Client: Which surface of the target does this 64-residue minibinder cover? The target is a transcription regulator PadR N-terminal domain-containing protein.

Target: MHDLTGFQRDVLYAIAGHDEPHGLAIKDELENYYETEILAGRLYPNLDTLVDKGLVEKGTVDRRTNSYSLTRRGRRETEARREWEQQYVGELLVDS

Starting binder: SLEDYLSEEQKEEAKRLAREEGKEKGLRYMDAVAKKAREQKGASDEMILIIEDKLYGLIKEAAQ

Folding the sequences together gives this model.
């Protein structure tokens, strides 16, 4: 997690929030959050980096398209990062 | 079909750019092809996904 860009972390969270999404579903989720266009030329190299780091695994929906899911390590590291973040921003989310 | 939105010439140009000018140039071309398919040819979201997955695969292989 510490060696990832902010965009790569956001990609991990988008994958975690879905059940084995294809690239378009990940792109749509990030576009909704960023409120701007996410190009495939930005997304796909970052997905491959996450696969190479052992955090994401690549599958197929059919013979023409790829799907993505968190590996066991990817799930564990994403959960650990969320817990670490909660220590600092959890109080910001509590209504005062 | 895919041939209506992605020509052999476009596939070869993506590979040439990735091989000769760098992976980033190939990726920019891929994004331009997908944009043209959606905006000028009315490609569905599913077709855009197929175009992007195909071109990205070719670009990666050509850039090795």
């Amino acid at each position: 997690m510490h060696d990832l860009t902010g965009f790569q972390r956001d990609v991990l969270y988008a994958i975690a929030g879905h059940d084995e999404p294809h690239g378009l579903a990940i792109k749509d989720e990030l576009e909704n959050y960023y409120e701007t266009e996410i190009l495939a030329g930005r997304l796909y190299p970052n997905l491959d980096t996450l696969v190479d780091k052992g955090l994401v695994e690549k599958g197929t929906v059919d013979r023409r398209t790829n799907s993505y899911s968190l590996t066991r390590r990817g799930r564990r590291e994403t959960e650990a990062r969320r817990e670490w973040e909660q220590q600092y921003v959890g109080e910001l989310l509590v209504d005062s | 079909s895919l041939e209506d939105y992605l020509s052999e010439e476009q596939k070869e140009e993506a590979k040439r750019l990735a091989r000769e000018e760098g992976k980033e140039k190939g990726l920019r071309y891929m994004d331009a092809v997908a944009k043209k398919a959606r905006e000028q040819k009315g490609a569905s979201d599913e077709m855009i996904l197929i175009i992007e997955d195909k071109l990205y695969g070719l670009i990666k292989e050509a850039a090795q």

Consultant: It covers a largely helical patch around target Leu24, Lys27, Ala40, Tyr44 and Asp48, extending to a strand carrying Thr65 and Asn66. The binder meets it with helices 2 and 3. All structures and binding outcomes here are computed, not measured. Each trial is compared with the parent, the best design so far.

Client: Trial 1 is E52K with Y56F, in helix 3. Binder Glu52 forms a salt bridge with target Lys27, and binder Tyr56 lies against target Tyr44 and Pro45 and hydrogen-bonds to Asp48. What is the expected effect?

Consultant: Binding is expected to diminish greatly, and no reliable complex emerges. Lysine may repel target Lys27, and phenylalanine lacks tyrosine's hydroxyl, but their effects cannot be separated.

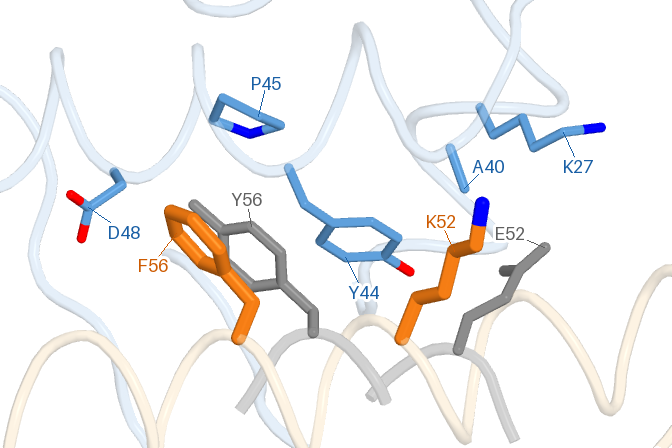
E52K and Y56F by target Lys27, Tyr44 and Asp48, with old side chains gray, new ones orange and target residues blue. Here and below, any dashes link polar atoms that lie close in one sampled model; some don't hold up in repeat predictions, and the text doesn't count them.

Client: Trial 2 makes L27M and D31E in helix 2. Binder Leu27 touches target Gly41, and binder Asp31 hydrogen-bonds to the backbone of target Ala40 and Gly41. Do they reduce the hold?

Consultant: Yes, the predicted hold is much reduced, with the binder's placement uncertain. Longer side chains may fit poorly so close to the target's backbone.

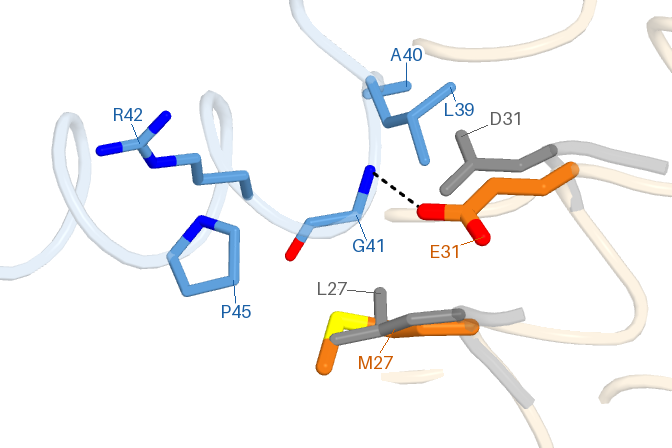
L27M and D31E near target Leu39, Ala40 and Gly41.

Client: Trial 3 pairs D53S with Y56V. Binder Asp53 hydrogen-bonds to target Tyr44 and the Asn66 backbone, while binder Tyr56 rests against that same tyrosine. Is this neutral?

Consultant: No, it is predicted to be very detrimental. No convincing arrangement appears, perhaps because the smaller side chains cannot reach those partners.

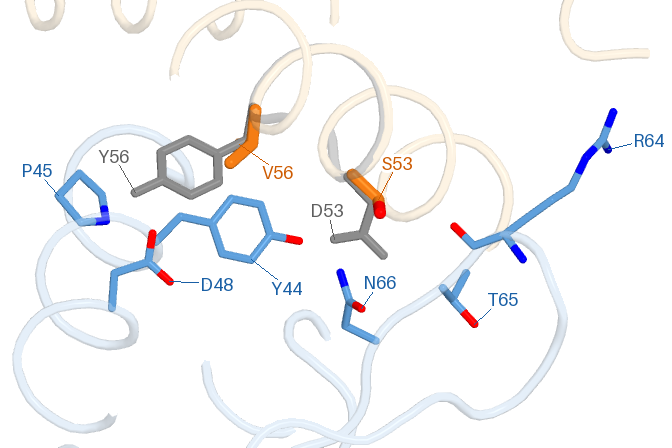
D53S and Y56V laid onto the parent's pose, by target Tyr44, Asp48 and Asn66.

Client: Trial 4 is D45Y with L49F. Binder Asp45 touches target Leu24, and binder Leu49 touches target His22 and Thr65. What affinity change is expected?

Consultant: A predicted decrease. The phenylalanine adds contact with target Gly23 and Leu24, but binder Asp53 trades its hydrogen bond to target Tyr44 for one to Asn66, and binder Ile50 leaves target Arg64. The extra bulk may displace helix 3.

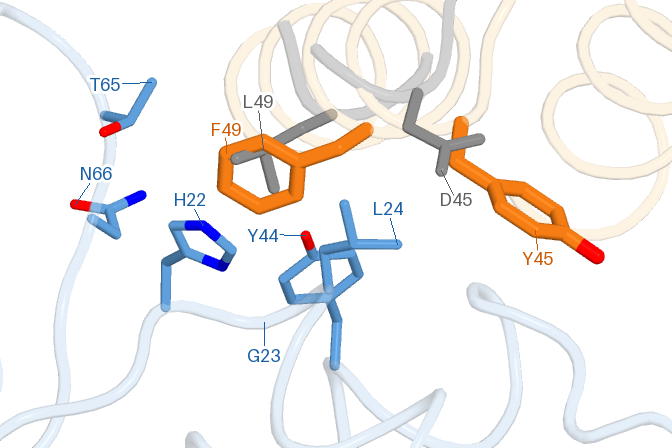
D45Y and L49F beside target His22, Leu24 and Thr65.

Client: Trial 5 brings I50M and D53E. Binder Ile50 rests on target Arg64, and binder Asp53 links target Tyr44 and Asn66. True or false: this costs some binding.

Consultant: False; it gains greatly in predicted binding and becomes the parent. Binder Glu53 keeps both hydrogen bonds and also packs against target Tyr44 and Thr65, while the methionine only grazes Arg64. Glutamate's longer reach plausibly helps, though this trial does not isolate it.

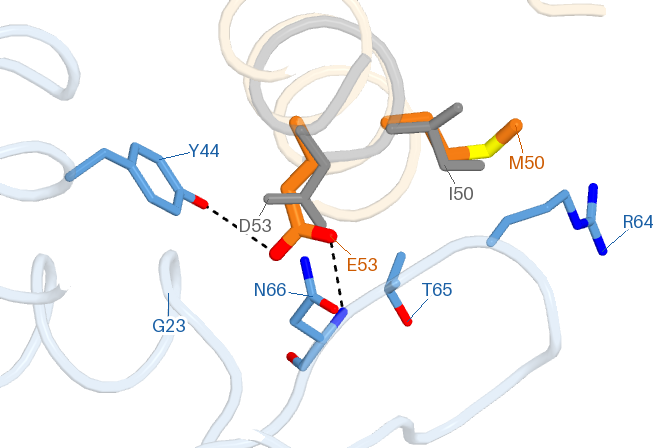
I50M and D53E with target Tyr44, Arg64, Thr65 and Asn66.

Client: Trial 6 is L49I with E52D. Binder Leu49 now touches target His22, Leu24 and Thr65, and binder Glu52 pairs with target Lys27. What effect should we expect?

Consultant: Essentially none on predicted binding, so the parent stays. Isoleucine keeps the same neighbours. Aspartate loses the salt bridge but meets target Tyr44, which loses its hydrogen bond to binder Glu53. New packing may offset the losses.

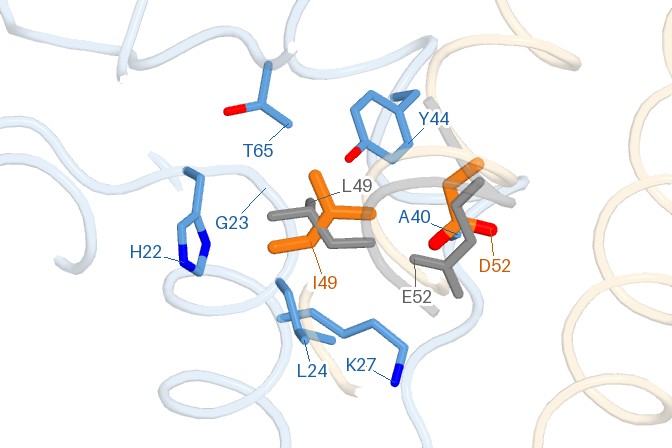
L49I and E52D among target His22, Leu24, Lys27 and Tyr44.

Client: Trial 7, E52I with E53I, replaces the glutamates that engage target Lys27, Tyr44 and Asn66. Does the hold weaken?

Consultant: Yes, the modelled hold weakens sharply, leaving no dependable pose. A likely factor is that isoleucine cannot make the hydrogen bonds of binder Glu53.

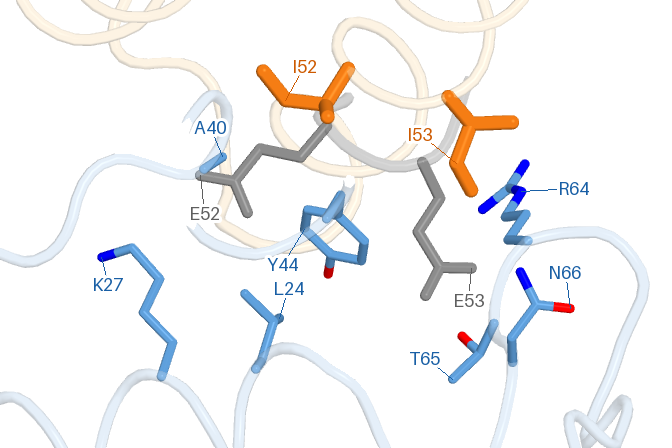
E52I and E53I near target Lys27, Tyr44 and Asn66.

Client: Trial 8 combines E53D and G57E. Binder Glu53 contacts target Tyr44, Thr65 and Asn66; binder Gly57 has no consistent partner. Is the change neutral?

Consultant: No, it is computed to be highly detrimental. Aspartate keeps the hydrogen bonds but loses glutamate's packing, and a new salt bridge from binder Glu57 to target Lys58 apparently cannot compensate.

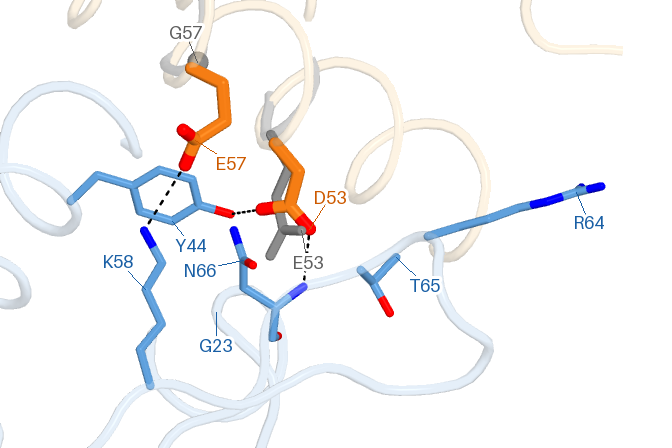
E53D and G57E by target Tyr44, Lys58 and Asn66.

Client: Trial 9 shortens the same glutamate with E53D and adds E39N, at a helix 2 position without lasting target contact. How should affinity change?

Consultant: A large decrease is predicted. Binder Asn39 finds no partner, and binder Asp53 only brushes target Asn66. Alongside the previous trial, this suggests that length matters at position 53.

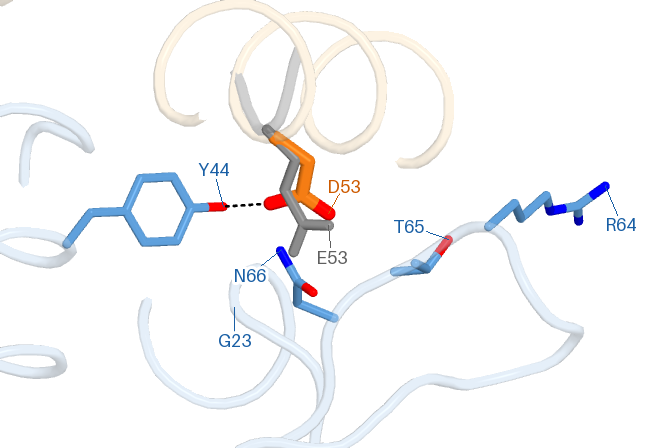
E53D with target Tyr44, Thr65 and Asn66.

Client: Trial 10 is D45L with E53S. Binder Asp45 touches target Leu24 near the like-charged Asp28, and binder Glu53 bonds to target Tyr44 and Asn66. True or false: binding is lost.

Consultant: True, much of the predicted binding goes. Leucine scarcely reaches target Leu24, and serine merely skims Arg64. A salt bridge appears between binder Arg38 and target Glu37, but the missing glutamate contacts probably outweigh it.

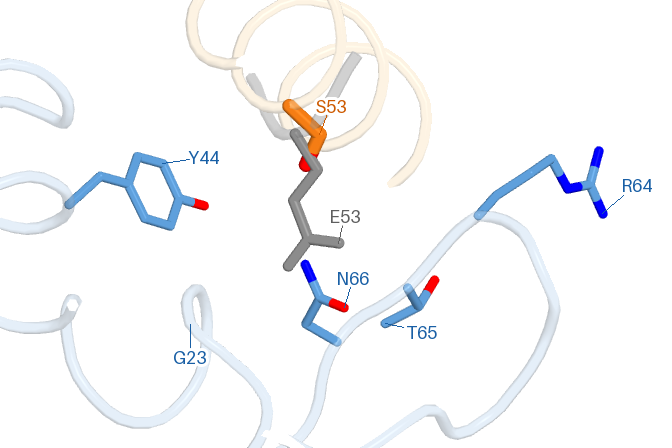
E53S near target Tyr44, Arg64 and Asn66.

Client: Trial 11 makes L49M and K60Q. Binder Leu49 sits against target His22, Leu24 and Thr65; binder Lys60 forms a salt bridge with target Asp48, near Lys58. What is the expected effect?

Consultant: Binding is expected to stay about level, and the parent is kept. Methionine covers the same patch, and glutamine hydrogen-bonds to target Asp48. Relief from repulsion by target Lys58 may balance the lost salt bridge.

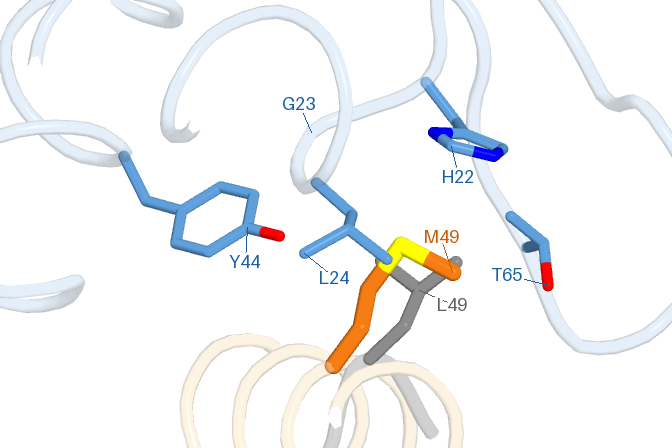
L49M beside target His22, Leu24 and Thr65.

Client: Trial 12 pairs D31W with E53L. Binder Asp31 bonds to the target backbone at Ala40 and Gly41, as binder Glu53 does at target Asn66. Is the hold reduced?

Consultant: Yes, severely in the prediction, and the binder has no credible placement. Neither new side chain can accept those hydrogen bonds, and tryptophan may also be too bulky.

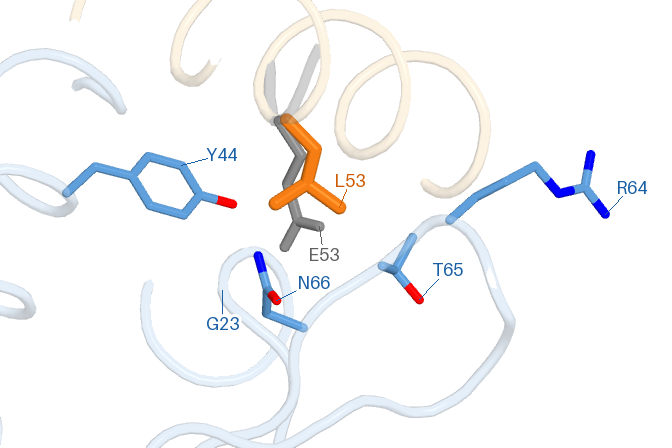
E53L laid onto the parent's pose, by target Tyr44 and Asn66.

Client: Trial 13 is L49M with E52Q. Binder Leu49 covers the target's Leu24 patch, and binder Glu52 meets target Lys27 and Ala40. Is that neutral?

Consultant: No, it is predicted to be strongly detrimental. Methionine keeps its contacts, while glutamine retains only target Ala40. Since L49M is tolerated in trial 11, suspicion falls on E52Q, which drops the salt bridge without gaining the target Tyr44 contact that aspartate finds.

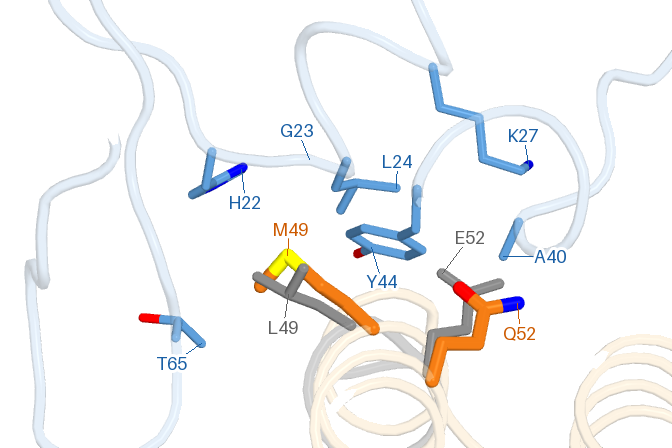
L49M and E52Q among target Leu24, Lys27, Ala40 and Tyr44.

Client: Trial 14 brings D45F and E53L, where the parent touches target Leu24 and bonds to Tyr44 and Asn66, respectively. What is the expected affinity change?

Consultant: A steep predicted decrease. Phenylalanine rests on target Leu24, which binder Leu49 no longer reaches. Binder Leu53 lies against target Tyr44 without hydrogen bonds, suggesting that packing alone is insufficient there.

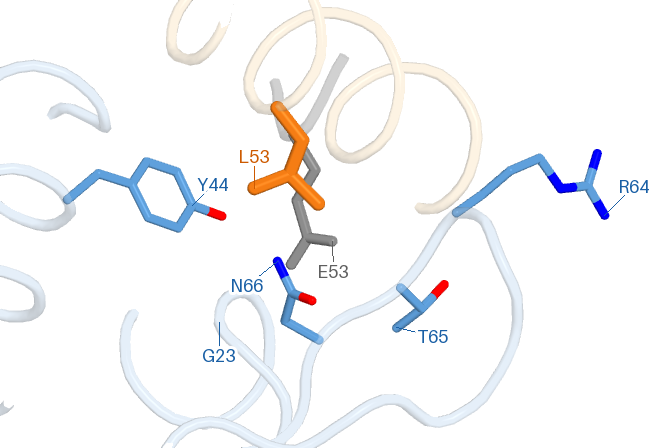
E53L with target Tyr44, Thr65 and Asn66.

Client: Trial 15 is L49Q with M50K. Binder Leu49 contacts target His22, Leu24 and Thr65, and binder Met50 grazes target Arg64. True or false: these mutations cost binding.

Consultant: True, modelled binding falls. Glutamine hydrogen-bonds to target His22 but leaves Thr65, and lysine has no stable partner. Reduced nonpolar packing, or a positive charge near target Arg64, could be responsible.

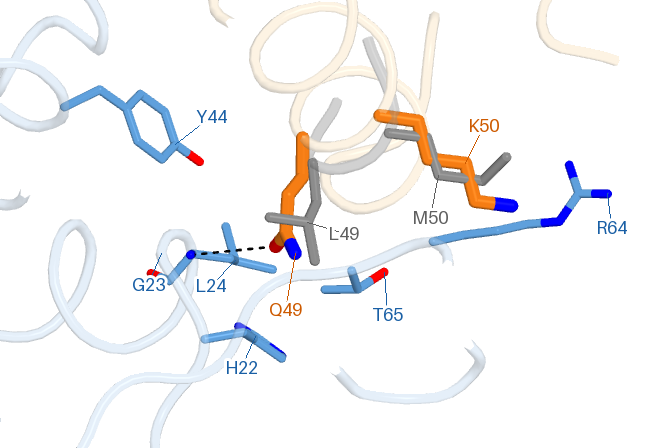
L49Q and M50K near target His22, Arg64 and Thr65.

Client: Trial 16 makes L49F, on that same His22 patch of the target, and E53N, replacing the link to target Tyr44 and Asn66. What effect is expected?

Consultant: Binding is expected to diminish greatly. Phenylalanine adds target Gly23, but asparagine only brushes Arg64 and Asn66. It is probably too short to stand in for glutamate.

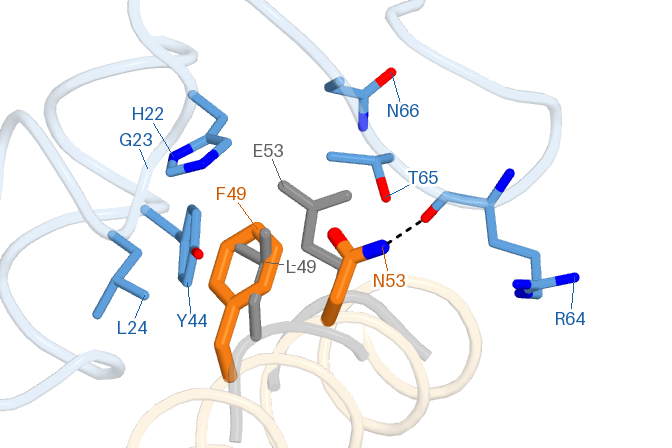
L49F and E53N by target His22, Gly23, Tyr44 and Asn66.

Client: Trial 17 combines M50L and E52F. Binder Met50 skims target Arg64, while binder Glu52 pairs with target Lys27 and touches Ala40. Do they reduce the hold?

Consultant: No, the predicted hold becomes firmer, and both mutations are kept. Leucine settles against target Arg64, and phenylalanine against Lys27, Ala40 and Tyr44. Broader nonpolar contact may more than replace the salt bridge, though neither mutation can be credited alone.

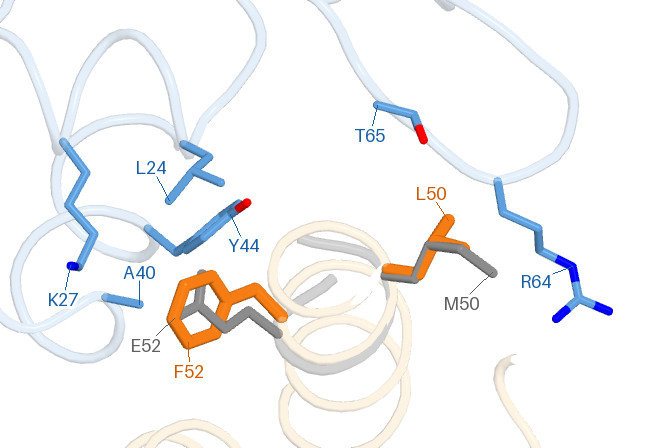
M50L and E52F with target Lys27, Ala40, Tyr44 and Arg64.

Client: Which design is best overall?

Consultant: That one, with predicted binding far better than the start's. It differs from the start by I50L, E52F and D53E.

Final binder: SLEDYLSEEQKEEAKRLAREEGKEKGLRYMDAVAKKAREQKGASDEMILLIFEKLYGLIKEAAQ

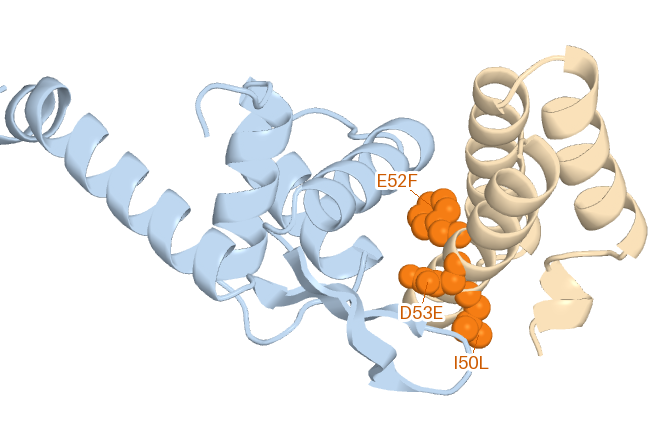
The whole final complex, with the target pale blue, the binder pale orange and the I50L, E52F and D53E side chains as orange spheres.

Client: What does this target want from a binder?

Consultant: The predictions favor glutamate at binder position 53, long enough to pack against target Tyr44 and Thr65 while hydrogen-bonding to Tyr44 and Asn66. Every replacement fares much worse, though always alongside another mutation.

They also favor medium-sized nonpolar side chains at binder positions 49 and 50, with phenylalanine at 52 spanning target Lys27, Ala40 and Tyr44. Binder Asp31, against the target backbone, and binder Tyr56, reaching target Asp48, look worth keeping, on evidence from paired mutations. Binder position 60 appears to accept lysine or glutamine.

On the binder, the predictions argue against shortening Glu53 or making it nonpolar, against lysine or glutamine at 52, and more tentatively against aromatic bulk at 45 and 49 or polar side chains at 49 and 50.